Editing a nanobody against a glutathione S-transferase family protein

The target is a glutathione S-transferase family protein from Hyphomicrobiales: MKLIWSPTSPFARKVRVAAYELGLHERLTLEALNVQPGKLNPEYATSVNPLRKIPALILDDGEAIVDSLIICDYLDALAGGDRIIPAANPERARVLTAHSIANGVIDTLVQLRYETWLRPEELRWQVWSDDLWDRVVHGLSWLEQRAGAPRDRFDLAAITTACMLGYLDLRFAGAAWREKFPALAAFEAAVRDRPSLGNTAPPQG

Our starting nanobody, numbered sequentially rather than by an antibody scheme, is: QVQLQESGGGLVQAGGSLRLSCAASGNTDNINVMGWYRQAPGKEREFVAAIHVLLVPNYADSVKGRFTISRDNAKNTVYLQMNSLKPEDTAVYYCASGGLEYWGQGTQVTVSS

Co-folded model of the target and the binder:
């Protein structure tokens, strides 16, 4: 199976961390692709992902599976199911809801990255930037309230939360999130040395 | 409900400095972003600076390098340090929450040449 990825994509990292935790990492061949606003990648759009987003998982028969959540669900099923995504409610719904919050924070941080990196300063709308930061803070606060709860396993919500915090450190190093959210800081410290996270850490800089 | 109270305005000579404060009171648990807007006579209100609870600031181009916004989360207070002031900085300065739901009464800053 081939994974379309980049070294700094937090969504691609989520899939790689999941693959490590499921014992499936060696079944992935990595193919790099740079995606960003303004790069249309027309062959990728036509043959793999019409929304031009990464990651994408290409199966041996050429079928493409997107997005990172669906790829993780595919890999969980391939490993026997009920591993990183619980099979039964209410645990399944709770894990997927927490995943959706963490994933939504990552989405919001990527938009803020593009606003501060690529959008010309004269075209920036401060109300939009404030909205995006407010969403990040609300999402982090929601996850903070739940970060100290016991877990039966290192599930998809935990994987995605770790990737979210890693992306904060990668692109928003000045953000004082550890001081504001000590339970998330403790969670990050507790999981950072897992092989799945250590082997997938984005390049510094 | 949230109340925002500015202080620190006044008259200053060009090249001088002023420090504005904005204290938030009331139900402040959901005030994650605070900032400053200004309105000069005959002009529309314009963005100056903002900062959120994670302490990353943002500035309008016209004030970058001269103004510094900071935030004390424990006091729910933001500060605007204004250096190298120009007559063009003359305006009423308003503290505002993110989304612009809450505004202070404004504080006058006047920069003489």
């Amino acid at each position: 199976m081939k994974l379309i990825w980049s070294p700094t994509s937090p969504f691609a990292r989520k899939v790689r961390v999941a693959a490590y935790e499921l014992g499936l990492h060696e079944r992935l061949t990595l193919e790099a692709l740079n995606v960003q606003p303004g790069k249309l990648n027309p062959e990728y759009a036509t043959s793999v992902n019409p929304l031009r987003k990464i990651p994408a998982l290409i199966l041996d028969d050429g079928e493409a599976i997107v997005d990172s959540l669906i790829i993780c669900d595919y890999l969980d099923a391939l490993a026997g199911g009920d591993r990183i995504i619980p099979a039964a409610n209410p645990e399944r719904a709770r894990v997927l809801t927490a995943h959706s919050i963490a994933n939504g924070v990552i989405d919001t941080l990527v938009q803020l990255r593009y606003e501060t990196w690529l959008r010309p300063e004269e075209l920036r709308w401060q109300v939009w930037s404030d909205d995006l930061w407010d969403r990040v803070v609300h999402g982090l606060s929601w996850l903070e309230q739940r970060a100290g709860a016991p877990r039966d396993r290192f599930d998809l919500a935990a994987i995605t939360t770790a990737c979210m915090l890693g992306y904060l450190d990668l692109r928003f190093a000045g953000a004082a999130w550890r001081e504001k959210f000590p339970a998330l800081a403790a969670f990050e410290a507790a999981v950072r040395d897992r092989p799945s996270l250590g082997n997938t850490a984005p390049p510094q800089g | 409900q949230v109340q925002l109270q500015e202080s620190g305005g006044g008259l200053v000579q060009a090249g001088g400095s002023l420090r504005l404060s904005c204290a938030a009171s009331g139900n402040t648990d959901n005030i994650n972003v605070m900032g400053w807007y200004r309105q000069a006579p005959g002009k529309e209100r314009e963005f100056v600076a903002a900062i959120h609870v994670l302490l990353v600031p943002n500035y309008a181009d016209s004030v970058k390098g001269r103004f510094t916004i900071s935030r004390d989360n424990a006091k729910n207070t933001v500060y605007l340090q204004m250096n190298s002031l120009k007559p063009e900085d003359t305006a009423v300065y308003y503290c505002a929450s993110g989304g612009l739901e809450y505004w202070g009464q404004g504080t006058q800053v006047t920069v003489s040449s």

Every structure and effect described here comes from computer prediction, not measurement.

Step 1. We begin in the nanobody's CDR2 with glutamate in place of Asn58, which hydrogen-bonds to the target's Gln126. The edit is predicted to boost binding, and this design becomes the current lead. Glu58 keeps that bond and adds another to the target's Ser129. Its longer reach and charged tip probably suit these polar partners well enough to offset the like charge of nearby Asp130.

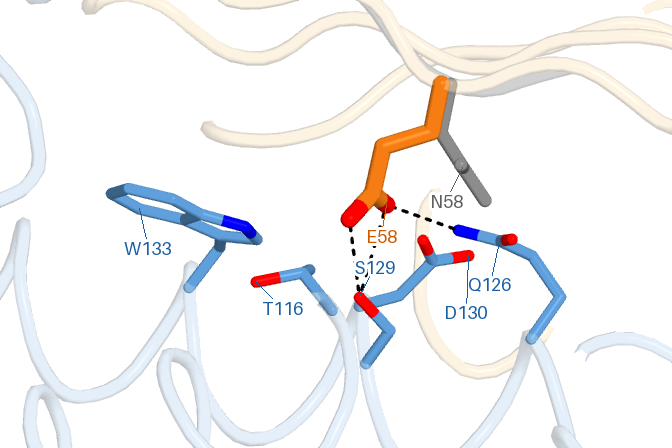
Glutamate in place of Asn58 near Gln126, Ser129 and Asp130, with the old side chain gray, the new one orange and target residues blue. Only one of the repeated predictions is pictured each time, with dashes for its possible hydrogen bonds; only those that persist from model to model count as bonds in the text.

Step 2. Nearby, we try leucine in place of Val56, which rests against the target's Ala175. Predicted binding is stronger, so we keep the leucine. It touches Trp133, Phe172 and Gly174 as well as Ala175, suggesting that one extra carbon lets it cover a hydrophobic patch that valine only partly reaches.

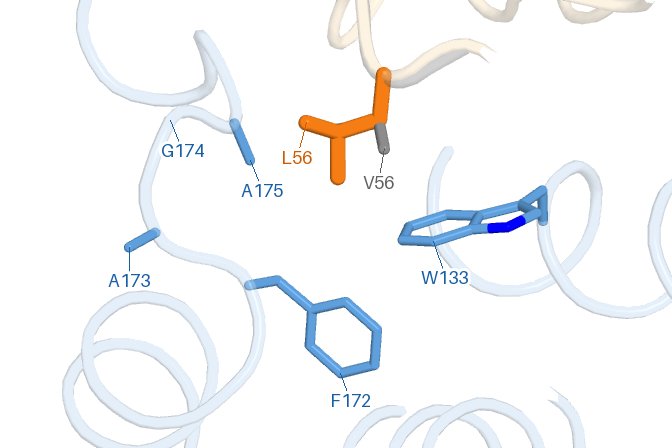
Leucine in place of Val56, beside the target's Trp133, Phe172, Gly174 and Ala175.

Step 3. In CDR3, we put alanine in place of Gly99, which has no consistent contact with the target. This design ranks lower, and the glycine stays. Ala99 only grazes the target's Val127 and Asp130, so it may cost the loop flexibility for little return.

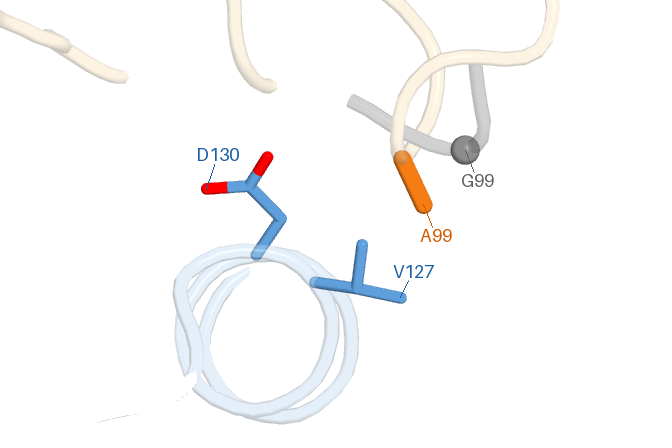
Alanine in place of Gly99, with the target's Val127 and Asp130.

Step 4. Next door comes threonine in place of Gly98, a residue that brushes the target's Asp130. The edit is predicted to diminish binding sharply, and we drop it. Thr98 makes only a faint contact with Asp134. The contacts say little about why, though a branched side chain may not fit the space or backbone shape here.

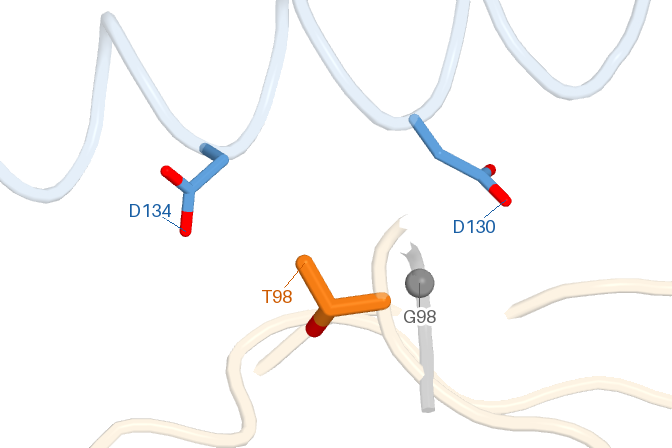
Threonine in place of Gly98, near the target's Asp130 and Asp134.

Step 5. Now consider phenylalanine in place of Leu56, which lies against the target's Trp133, Phe172, Gly174 and Ala175. The variant is predicted to bind far more weakly, so leucine remains. The ring keeps three partners but loses Ala175, and the binder's Glu58 loses its bond to Ser129. A rigid, bulky ring probably shifts the loop, making leucine the best fit of the three sizes.

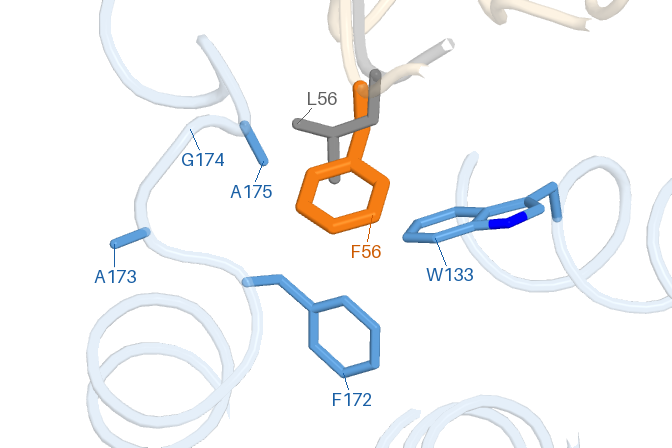
Phenylalanine in place of Leu56, among the target's Trp133, Phe172, Gly174 and Ala175.

Step 6. We return to CDR3 for leucine in place of Gly98, with its light touch on the target's Asp130. This ranks far below the current lead. No reliable binding arrangement emerges, so we have no new contacts to inspect. Together with threonine, it suggests little room for a side chain here.

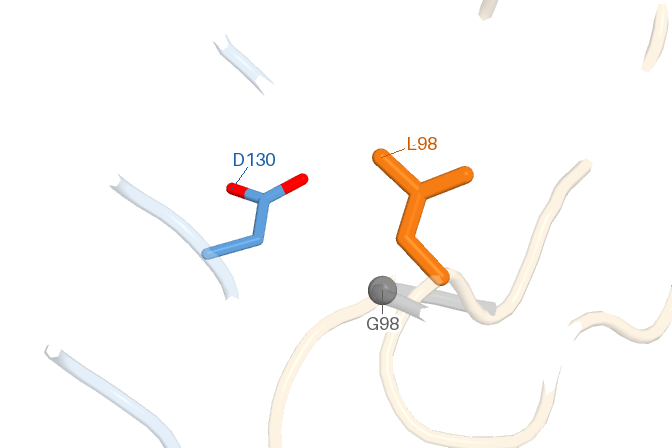
Leucine in place of Gly98, beside the target's Asp130.

Step 7. In CDR2, we try tyrosine in place of Ala50, which just reaches the target's Gln126 and Asp130. The edit is expected to hurt badly, and alanine stays. The nanobody's position on the target becomes uncertain, perhaps because the large ring crowds a gap that suits a methyl group.

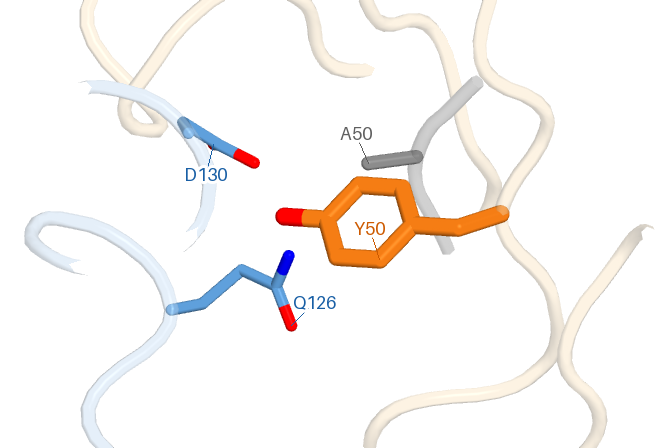
Tyrosine in place of Ala50, with the target's Gln126 and Asp130.

Step 8. Four edits come together: valine in place of Leu56, aspartate in place of Glu58, alanine in place of Gly98 and glutamine in place of Leu100. On the target, Leu56 covers the Trp133 patch, Glu58 bonds to Gln126 and Ser129, Gly98 brushes Asp130, and Leu100 leans on Val127. Predicted binding is weaker, and none is kept. Val56 retains only Ala175, Asp58 loses both hydrogen bonds, and Ala98 and Gln100 merely graze Asp130 and Val127, respectively. Shortening the two CDR2 side chains plausibly matters, but we cannot divide the loss among the edits.

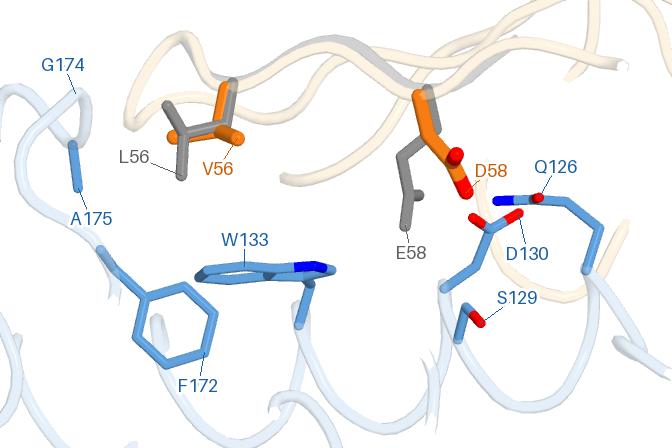
Valine in place of Leu56 and aspartate in place of Glu58, with target residues including Gln126, Ser129, Trp133 and Ala175.

Step 9. Here we have glutamine in place of Glu58, which bonds to the target's Gln126 and Ser129 while sitting near Asp130. The design ranks far lower, so glutamate stays, and the complex can no longer be modelled with confidence. Glutamine has the same reach and removes the like charge, yet that is not enough. The carboxylate may be the better hydrogen-bond acceptor for this spot.

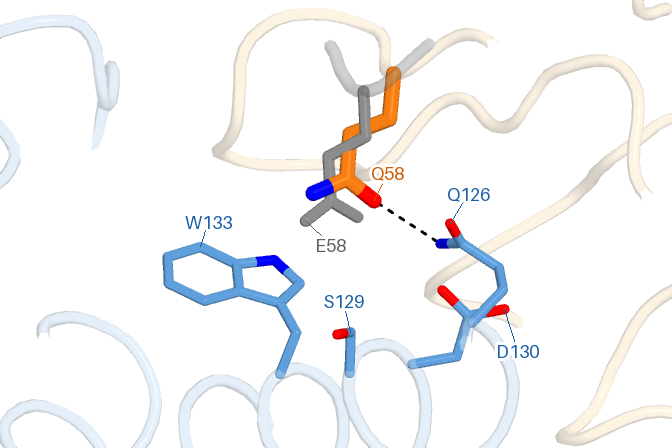
Glutamine in place of Glu58, near the target's Gln126, Ser129, Asp130 and Trp133.

Step 10. We turn to asparagine in place of His52, a CDR2 residue lying against the target's Trp133. The variant is predicted to bind more tightly and becomes the current lead. Asn52 touches the same tryptophan, so the contacts do not explain the gain. The smaller amide may simply sit more comfortably there.

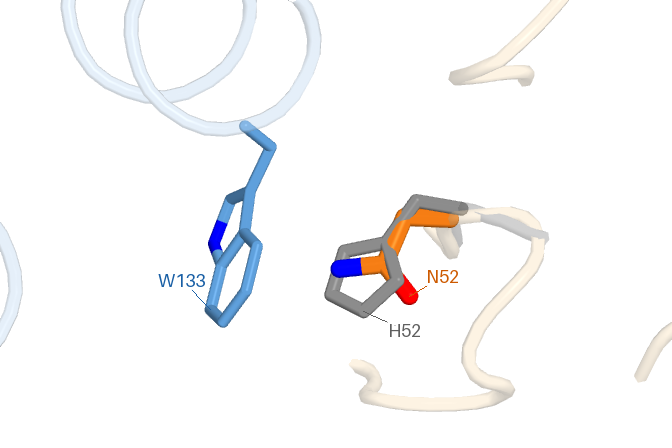
Asparagine in place of His52, against the target's Trp133.

Step 11. In CDR1, we put aspartate in place of Asn30, which skims the target's Asp134 and His138. Predicted binding is much weaker, and we discard the edit. Asp30 retains only a slight contact with Asp134. Repulsion between the two acids is a plausible cause, although such light contacts leave that uncertain.

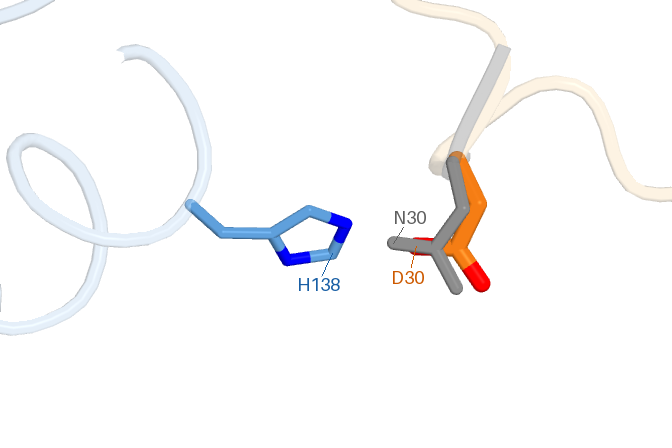
Aspartate in place of Asn30, near the target's His138.

Step 12. We combine methionine in place of Asn32, isoleucine in place of Ala50, arginine in place of Asn52 and histidine in place of Leu54. On the target, Asn32 bonds to Asp134 and touches Val137, Ala50 grazes Gln126 and Asp130, and Asn52 meets Trp133. Leu54 nestles among Trp133, Ala175, Trp177 and Lys180, with a backbone hydrogen bond to Ala176. The combination ranks far lower, yields no dependable complex, and is set aside. Added bulk and lost polar bonding could both contribute, but no single edit can be blamed.

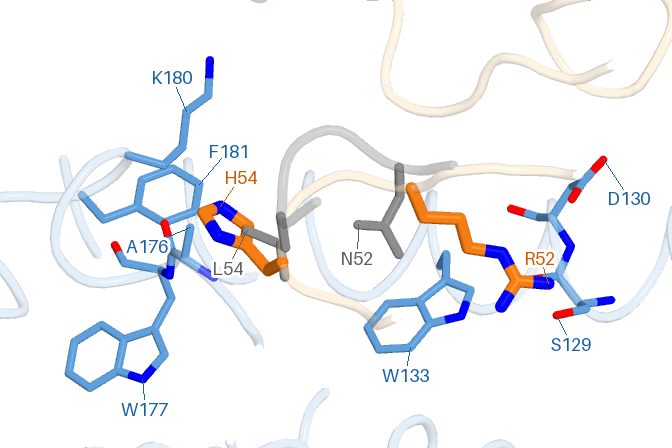
Histidine in place of Leu54 and arginine in place of Asn52, overlaid on the current lead's pose near the target's Asp130, Trp133 and Trp177.

Step 13. Now we take valine in place of Leu54, the residue tucked between the target's Trp133, Ala175, Trp177 and Lys180. This is predicted to diminish binding greatly, so leucine stays. No convincing placement is found. Valine is probably too short for the pocket, and branching beside the backbone might disturb the bond to Ala176.

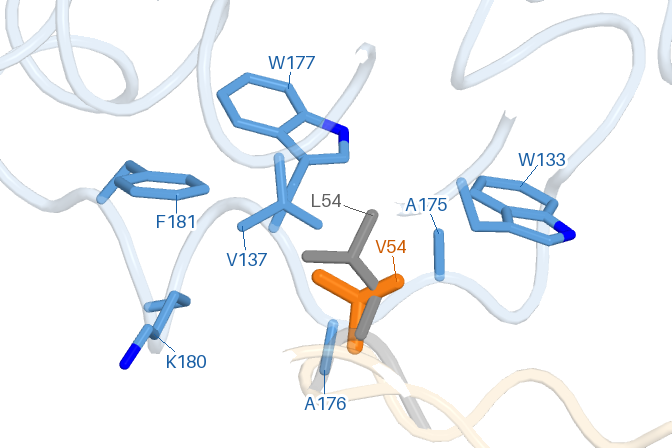
Valine in place of Leu54, overlaid on the current lead's pose near the target's Trp133, Ala176, Trp177 and Lys180.

Step 14. Back in CDR1, we try leucine in place of Asn32, which bonds to the target's Asp134 and rests on Val137. The edit is expected to hurt severely and is dropped. The modelled arrangement is again unreliable. Leucine is similar in size but its side chain cannot hydrogen-bond, which suggests that the link to Asp134 matters.

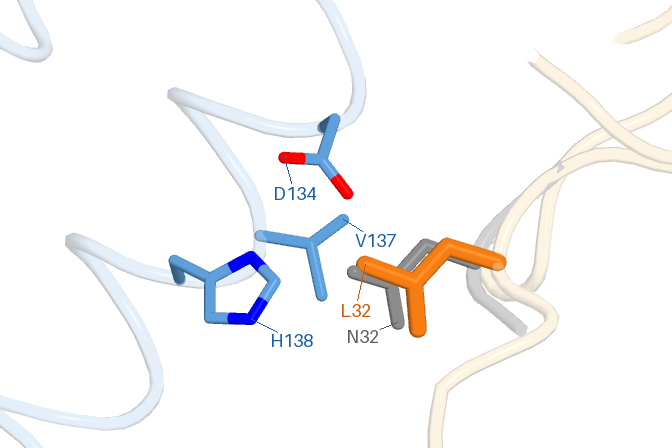
Leucine in place of Asn32, beside the target's Asp134, Val137 and His138.

Step 15. We combine valine in place of Ile31, methionine in place of Leu54, alanine in place of Gly99 and glycine in place of Leu100. Ile31 has no lasting target contact, Leu54 occupies the Trp177 pocket, Gly99 now brushes Asp130, and Leu100 leans on Val127. The design ranks higher, and all four edits enter the current lead. Met54 gives up the target's Lys180 but reaches Leu140 and Phe181, keeping its other contacts. Ala99 grazes Val127, Asp130 and Asp131, while Val31 and Gly100 make no regular contact. Since Ala99 alone ranked lower earlier, context may matter, but no edit can yet take the credit.

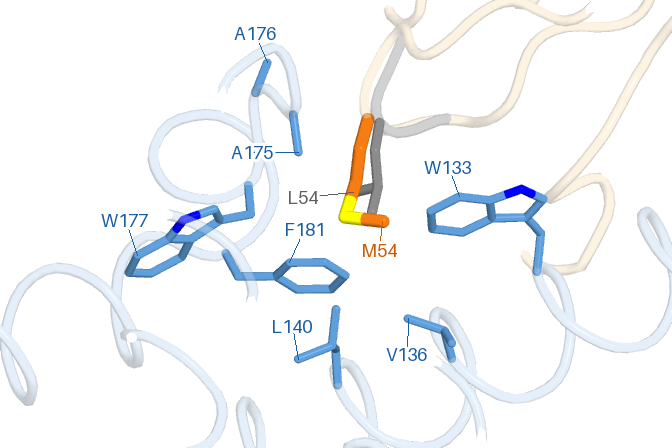
Methionine in place of Leu54, among target residues including Trp133, Leu140, Trp177 and Phe181.

Step 16. We put leucine in place of Met54, which contacts the target's Trp133, Leu140, Ala175, Trp177 and Phe181. Predicted binding is essentially unchanged, and the current lead keeps methionine. Leu54 touches Ala175, Trp177 and Lys180 and preserves the backbone bond to Ala176. Either side chain seems to serve, so the previous gain probably owes more to the other three edits, singly or together.

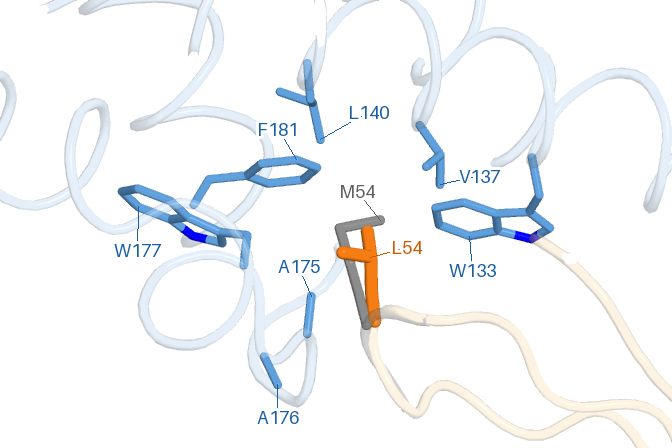
Leucine in place of Met54, with target residues including Leu140, Ala175, Trp177 and Phe181.

The best design overall comes from step 15. It ranks far above the start, has a confidently predicted interface, and carries Val31, Asn52, Met54, Leu56, Glu58, Ala99 and Gly100: QVQLQESGGGLVQAGGSLRLSCAASGNTDNVNVMGWYRQAPGKEREFVAAINVMLLPEYADSVKGRFTISRDNAKNTVYLQMNSLKPEDTAVYYCASGAGEYWGQGTQVTVSS

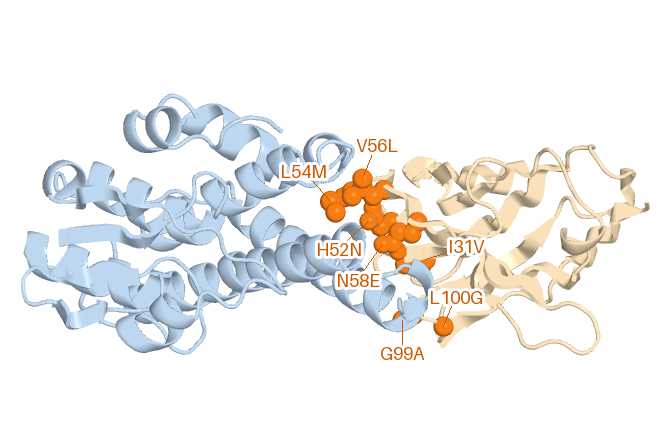
The whole final complex, with the target pale blue, the binder pale orange and side chains that differ from the start as orange spheres.

So what does this target want? The predictions favor a CDR2 that fits closely around the target's Trp133 and the stretch from Phe172 to Phe181. That means leucine or methionine at binder position 54, with its backbone bond to Ala176, leucine at 56 and a compact asparagine at 52. On either side, they favor hydrogen bonds: the binder's Asn32 to Asp134, and its Glu58 to Gln126, Ser129 and, in the final model, Trp133. The binder's Val33, Phe47, Val53 and Leu55 add packing but remain untested.

The predictions argue against valine at binder position 54, phenylalanine at 56, glutamine at 58, leucine at 32 and aspartate at 30. They also favor keeping Ala50 and Gly98 small, since even positions that hardly touch the target can tolerate bulk poorly.